Interviewer: A tryptophan near the C terminus stands out at this site on a bacterial VapC toxin family PIN domain ribonuclease. The target sequence is: MAVIQKFKNMEVGQIAISSISVSELQHGVSKSKYREQNSKRLEEFLTPFQILPYDEQASQFYGGIRSQIENQGDIIGPLDLLIAAHALSRNLTLFTNNEKEFKRVPTLRIENWAN

The starting binder is a nanobody, numbered sequentially along its chain: QVQLQESGGGLVQAGGSLKLSCTASGLTSSIIEMGWFRQIARKKREFVASIIPLFGFTNYLDSVKGRFIISRDDAKNTLYLQMNSLKPEDTAVYYCAAEEPTKVGGRYTATPYWGQGTQVTVSS

Computed backbone of the complex, before any changes:
């Protein structure tokens, strides 16, 4: 089951999605019985999103925040940590319904639909 | 005009079940996500469950996982929340929500829409 985390540039409101999240969606398509149909549906779903590649800058943020979380004695899911690092590296707000998980990441701006 | 209308709330004993419905109108075919939130008096709305309509992917608040089932009937434009093994702490106003991309100034943003809520009360 894929969990979709969205990024938002608060200056212009453009929605974005990490290539990490797209990788999870592609895995879901590959597991499905209707792979070709679901691949087309994924393309349509992604059309309004700016897809942001996970890059070296994101990796540097990942190292820093992982060290900080370990020093706090906390645990966060590995994929969620990559997504959090990606958002931080791009100075973007993370839109997630899993606030409990992501609030462990220092300085990460988090919103959900209610905000 | 996007409108979301909840129904199916009420009073039920602990251990019982309820099925909430949310009828949507005015939504386009490009819905990002639909879901249920709940609000216990004077607290912020709490995420309960969501579904991505195009794929049927679901997500749940940990405390309801295994007890609540979200589903959607595409033909009726209706979102459901089957609530089983209800506990007094599930007492809340339940809100239907939908998130849709909207184009503003040539860019897409995500716009949330909300229903008016339906009361669920679970007695011990």
């Amino acid at each position: 089951m894929a969990v979709i985390q969205k990024f938002k540039n608060m200056e212009v409101g453009q929605i974005a999605i990490s290539s990490i999240s797209v990788s999870e969606l592609q895995h879901g398509v590959s597991k499905s019985k209707y792979r070709e149909q679901n691949s087309k549906r994924l393309e349509e779903f992604l059309t309004p999103f700016q897809i942001l590649p996970y890059d070296e800058q994101a990796s540097q943020f990942y190292g820093g925040i992982r060290s900080q979380i370990e020093n706090q004695g906390d645990i966060i899911g590995p994929l969620d940590l990559l997504i959090a690092a990606h958002a931080l590296s791009r100075n973007l707000t993370l839109f997630t319904n899993n606030e409990k998980e992501f609030k462990r990441v220092p300085t990460l701006r988090i919103e959900n639909w209610a905000n | 005009q996007v409108q979301l209308q909840e129904s199916g709330g009420g009073l039920v004993q602990a251990g019982g079940s309820l099925k909430l419905s949310c009828t949507a109108s005015g939504l386009t075919s490009s819905i990002i996500e639909m879901g249920w939130f709940r609000q216990i008096a004077r607290k912020k709305r709490e995420f309960v469950a969501s579904i991505i309509p195009l794929f049927g992917f679901t997500n749940y608040l940990d405390s309801v996982k295994g007890r609540f089932i979200i589903s959607r009937d595409d033909a009726k434009n209706t979102l459901y929340l089957q609530m089983n093994s209800l506990k007094p702490e599930d007492t809340a106003v339940y809100y239907c929500a939908a998130e849709e991309p909207t184009k503003v100034g040539g860019r897409y943003t995500a716009t949330p829409y909300w229903g008016q809520g339906t009361q669920v009360t679970v007695s011990s």

Designer: Every structure and change in binding here is a prediction, not a measurement.

Interviewer: The binder's Y108, in CDR3, lies against target I15 and P48, and its backbone hydrogen-bonds to Q14 and I15. Does Y108→L damage the interface?

Designer: Yes, binding likely suffers badly. No reliable complex emerges, so the cause is unclear.

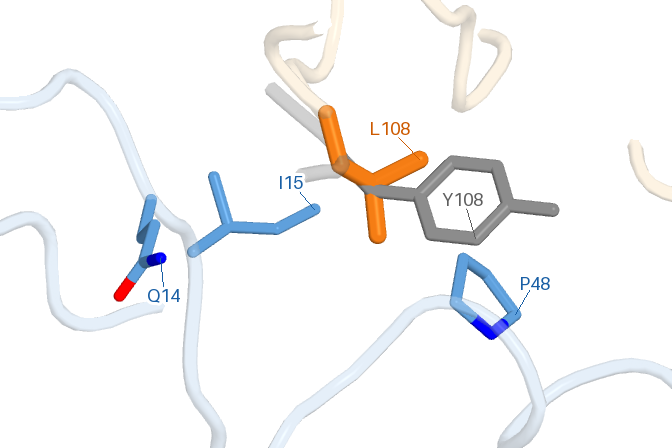
Y108→L beside target Q14, I15 and P48, with the old side chain gray, the new one orange and the target's residues blue. The close-ups each come from a single predicted structure, whose polar contacts are dashed; the discussion ignores those that don't recur across predictions.

Interviewer: Binder G35 in CDR1 and A97 in CDR3 graze target W113, while CDR2's F57 rests on target L25. Is G35→R + F57→D + A97→E a weaker or stronger partner?

Designer: Apparently neither, so the baseline stays. R35 hydrogen-bonds to target N97 and N112, and D57 meets target M1, but binder E33 and F37 lose their packing on W113. Gains and losses may cancel.

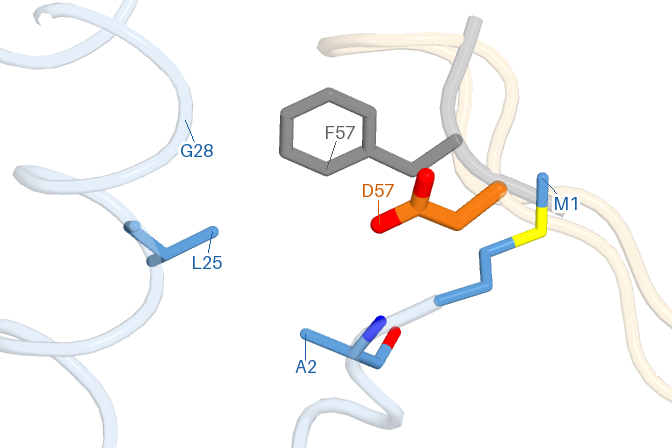
F57→D with target M1, A2, L25 and G28.

Interviewer: CDR3's V104 has no lasting target contact. Is V104→T likely to make the binder stickier?

Designer: No, likely unchanged. The similarly sized threonine also stays clear of the target, and V104 remains.

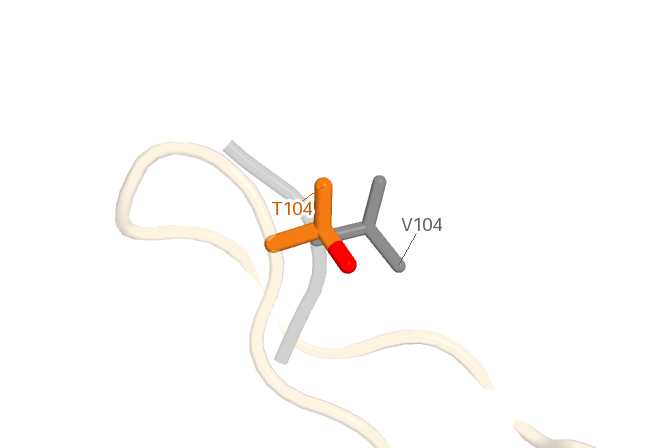
V104→T, with no target residue nearby.

Interviewer: CDR1's I32 nestles against target K6, F45 and F49. Would dropping I32→K mean missing a better binder?

Designer: No, drop it; predicted binding declines steeply, with no dependable pose. Burying a charge beside two phenylalanines and another lysine is probably costly.

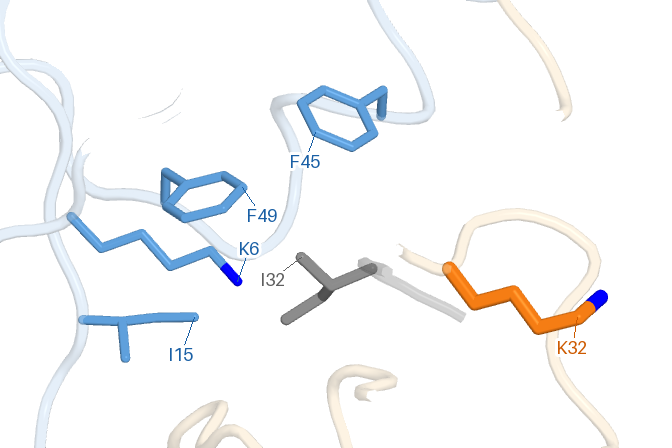
I32→K with target K6, I15, F45 and F49.

Interviewer: CDR3's E99 forms a salt bridge with target K6, and both touches and hydrogen-bonds to W113. Is E99→A a stronger or weaker candidate?

Designer: Much weaker, the predictions suggest, and no convincing complex forms. Alanine presumably removes those interactions and is too short to offer replacements.

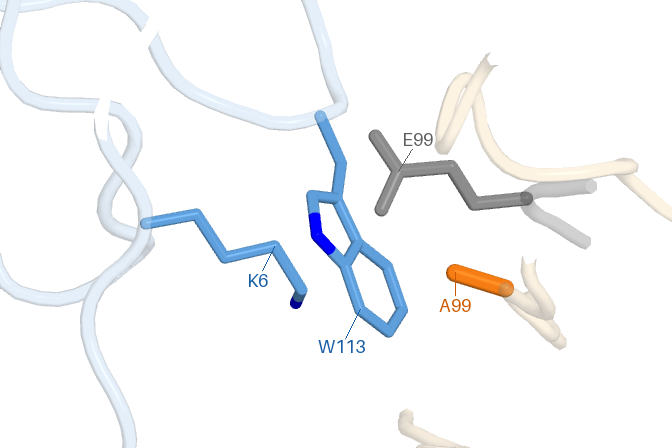
E99→A with target K6 and W113.

Interviewer: CDR1's M34 only brushes target W113. Can I order M34→L without worrying about losing binding?

Designer: Yes, binding should hold steady. Leucine's contact is just as marginal, and the baseline keeps methionine.

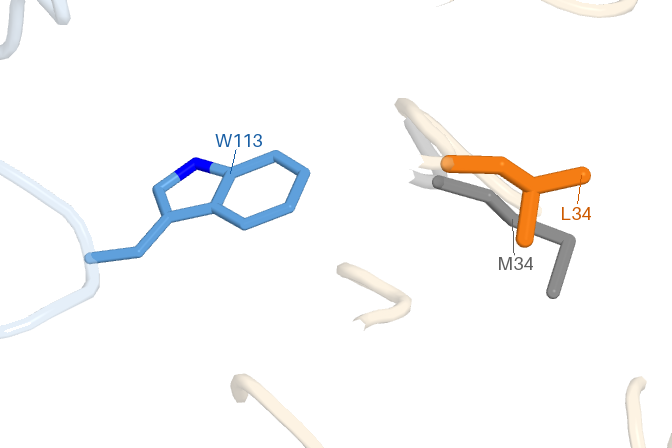
M34→L with target W113.

Interviewer: CDR3's G106 makes no consistent contact. Does G106→T damage the interface?

Designer: No, it likely benefits binding, and it joins the baseline. Threonine doesn't engage the target either, so contacts don't explain this. Replacing a flexible glycine may steady the loop.

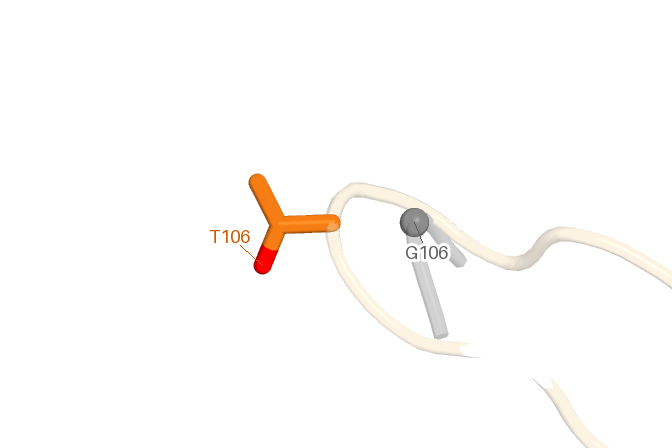
G106→T, with no target residue nearby.

Interviewer: CDR3's A110 skims target K8 and I15. Is A110→L a weaker or stronger partner?

Designer: Weaker, by prediction, so it is set aside. Leucine packs against target K6 and I15, which leaves the loss unexplained. Perhaps the surrounding loop accommodates its bulk poorly.

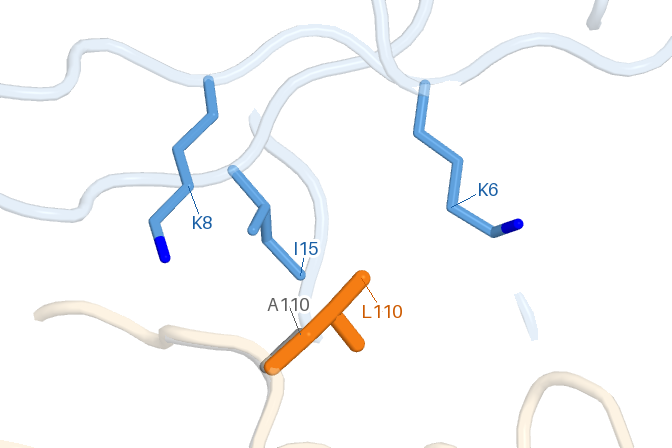
A110→L with target K6, K8 and I15.

Interviewer: CDR3's P101 sits on target P48. Is P101→V likely to make the binder stickier?

Designer: No, likely less sticky. Valine keeps that contact and reaches target I15, but binder Y108 loses its packing and backbone bond there. Proline may help hold the loop's shape.

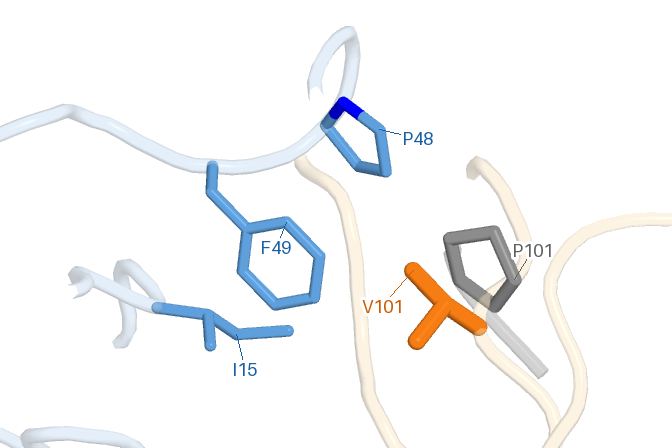
P101→V with target I15, P48 and F49.

Interviewer: Back to binder A110, lightly touching target K8 and I15. Would skipping A110→D mean missing a better binder?

Designer: No, skip it; computed binding falls sharply, leaving no trustworthy pose. Despite the nearby lysines, aspartate probably pays heavily for shedding water beside I15.

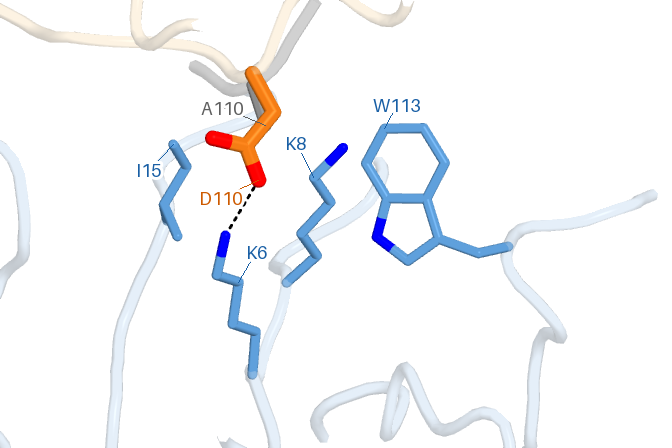
A110→D with target K6, K8, I15 and W113.

Interviewer: Binder Y108 still contacts target I15 and P48. Is Y108→I a stronger or weaker candidate?

Designer: Far weaker, it seems from the prediction. Yet isoleucine keeps both contacts and the backbone bond to I15, and adds one to target Q14. The contacts don't account for the drop.

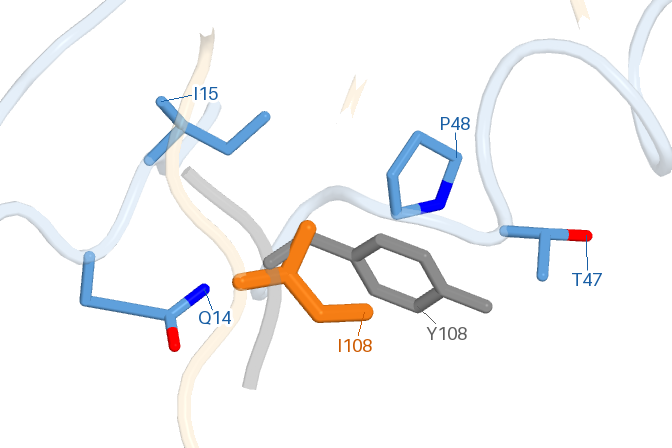
Y108→I with target Q14, I15, T47 and P48.

Interviewer: In CDR2, L54 leans on target R41 and F45, and F55 on target L42 and F45. With binder Y108 still on I15 and P48, can I safely order L54→G + F55→Y + Y108→N?

Designer: No, binding likely drops a long way. G54 retains only a backbone bond to R41, and Y55 shifts toward target L25, V29 and N38. N108 keeps tyrosine's contacts and adds hydrogen bonds to target Q14 and P48. Uncovering F45 could be the cost, but this round isolates no single mutation.

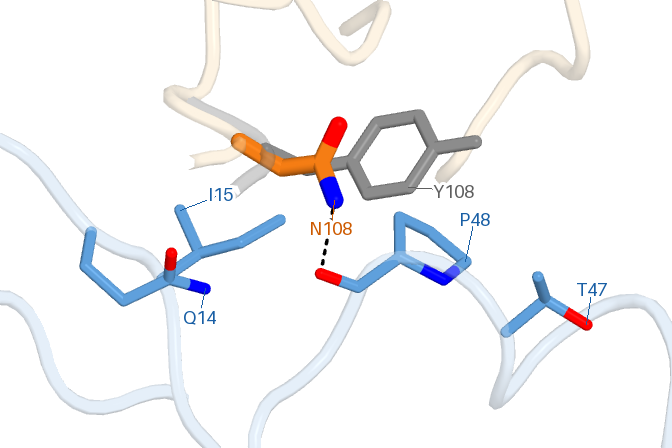
Y108→N with target Q14, I15, T47 and P48.

Interviewer: In the baseline, E99 pairs with target K6 and K8 and contacts W113, Y108 covers target I15 and P48, and A110 grazes target K8 and I15. Does E99→L + Y108→N + A110→L damage the interface?

Designer: No, it likely benefits binding, and all three carry forward. L99 gives up the salt bridges and packs against target F95 and W113, while L110 meets target K6, I15 and F95. N108 hydrogen-bonds to target Q14, I15 and P48. The leucines may form a shared hydrophobic patch over F95, which would explain why L110 fares poorly alone, though the credit belongs to the trio.

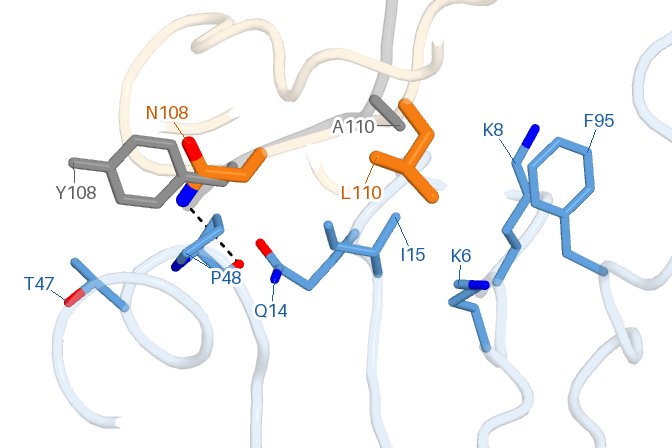
Y108→N + A110→L with target K6, K8, Q14, I15, T47, P48 and F95.

Interviewer: Binder N108 now holds those bonds to Q14, I15 and P48. Is N108→S a weaker or stronger partner?

Designer: Stronger, it appears computationally, making this the baseline. Serine trades them for a backbone bond to target G13. Binder R107 gains a hydrogen bond to target M10's backbone, and binder T109 gains one to target K8. The smaller residue may let the loop settle differently.

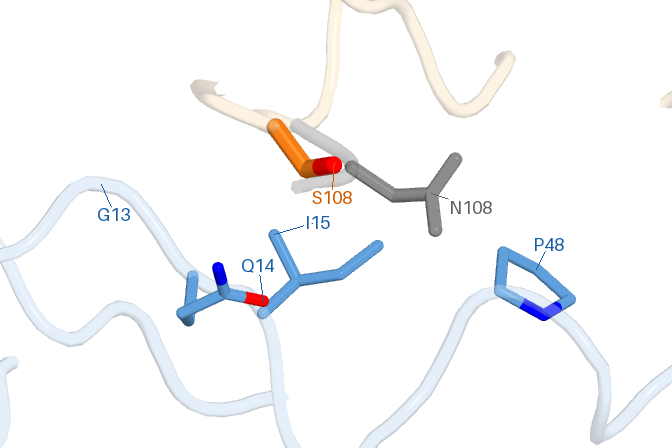
N108→S with target G13, Q14, I15 and P48.

Interviewer: Binder L99 rests against target F95 and W113. Is L99→F likely to make it stickier?

Designer: No, likely far less sticky, with no credible bound arrangement. The rigid ring may be too large for a space that accepts leucine or glutamate.

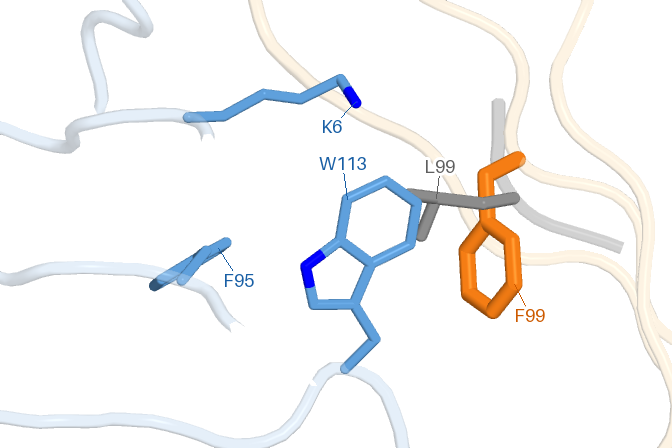
L99→F with target K6, F95 and W113.

Interviewer: Binder G35 hardly reaches target W113. Would dropping G35→F mean missing a better binder?

Designer: No, drop it; modelled binding declines. Phenylalanine does pack against W113, but binder E33 loses that contact and CDR2's contacts shift. The ring may displace existing packing.

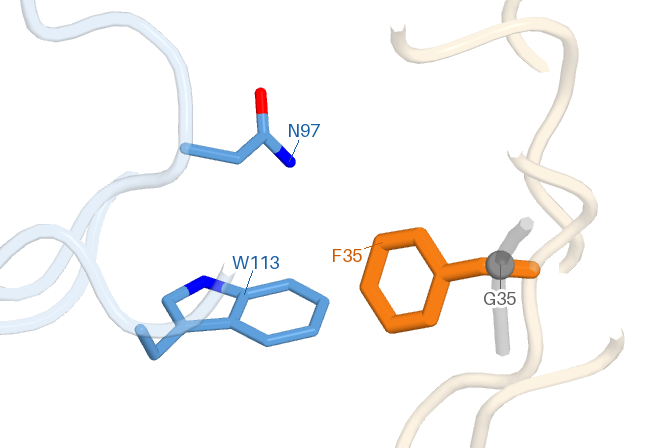
G35→F with target N97 and W113.

Interviewer: Which design comes out best?

Designer: The one carrying E99→L + G106→T + Y108→S + A110→L, all in CDR3. It is predicted to bind far better than the start, with a confidently modelled interface: QVQLQESGGGLVQAGGSLKLSCTASGLTSSIIEMGWFRQIARKKREFVASIIPLFGFTNYLDSVKGRFIISRDDAKNTLYLQMNSLKPEDTAVYYCAALEPTKVGTRSTLTPYWGQGTQVTVSS

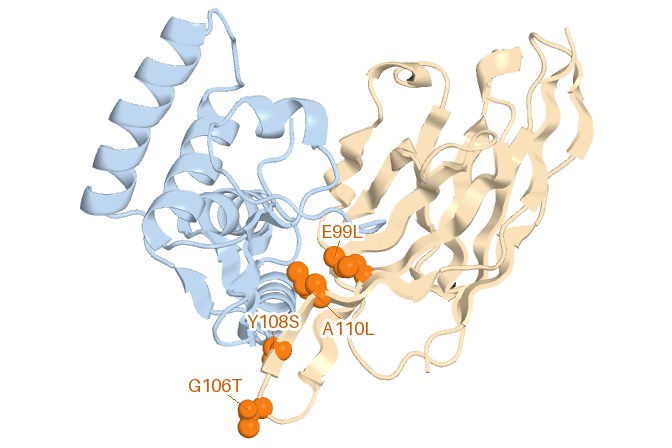
The final complex, with the target pale blue, the binder pale orange and the mutated side chains as orange spheres.

Interviewer: What does this target want from a binder?

Designer: The predictions favor hydrophobic cover for its aromatic residues. Binder I32, I52 and L54 surround target F45, with binder F55 and F57 extending onto the helix at target L25. Binder F37, L99 and W114 meet target W113, and binder E33 keeps a salt bridge to target K6.

In CDR3, they favor leucines at 99 and 110 together over target F95, proline at 101, threonine at 106 and, in that setting, a small serine at 108 bonding through its backbone. They disfavor lysine at 32, aspartate at 110, phenylalanine at 35, and either a tiny or an aromatic side chain at 99. Leucine or isoleucine in place of Y108 also fares poorly. Extra contacts alone don't ensure better predicted binding, so each mutation is best judged alongside its neighbors.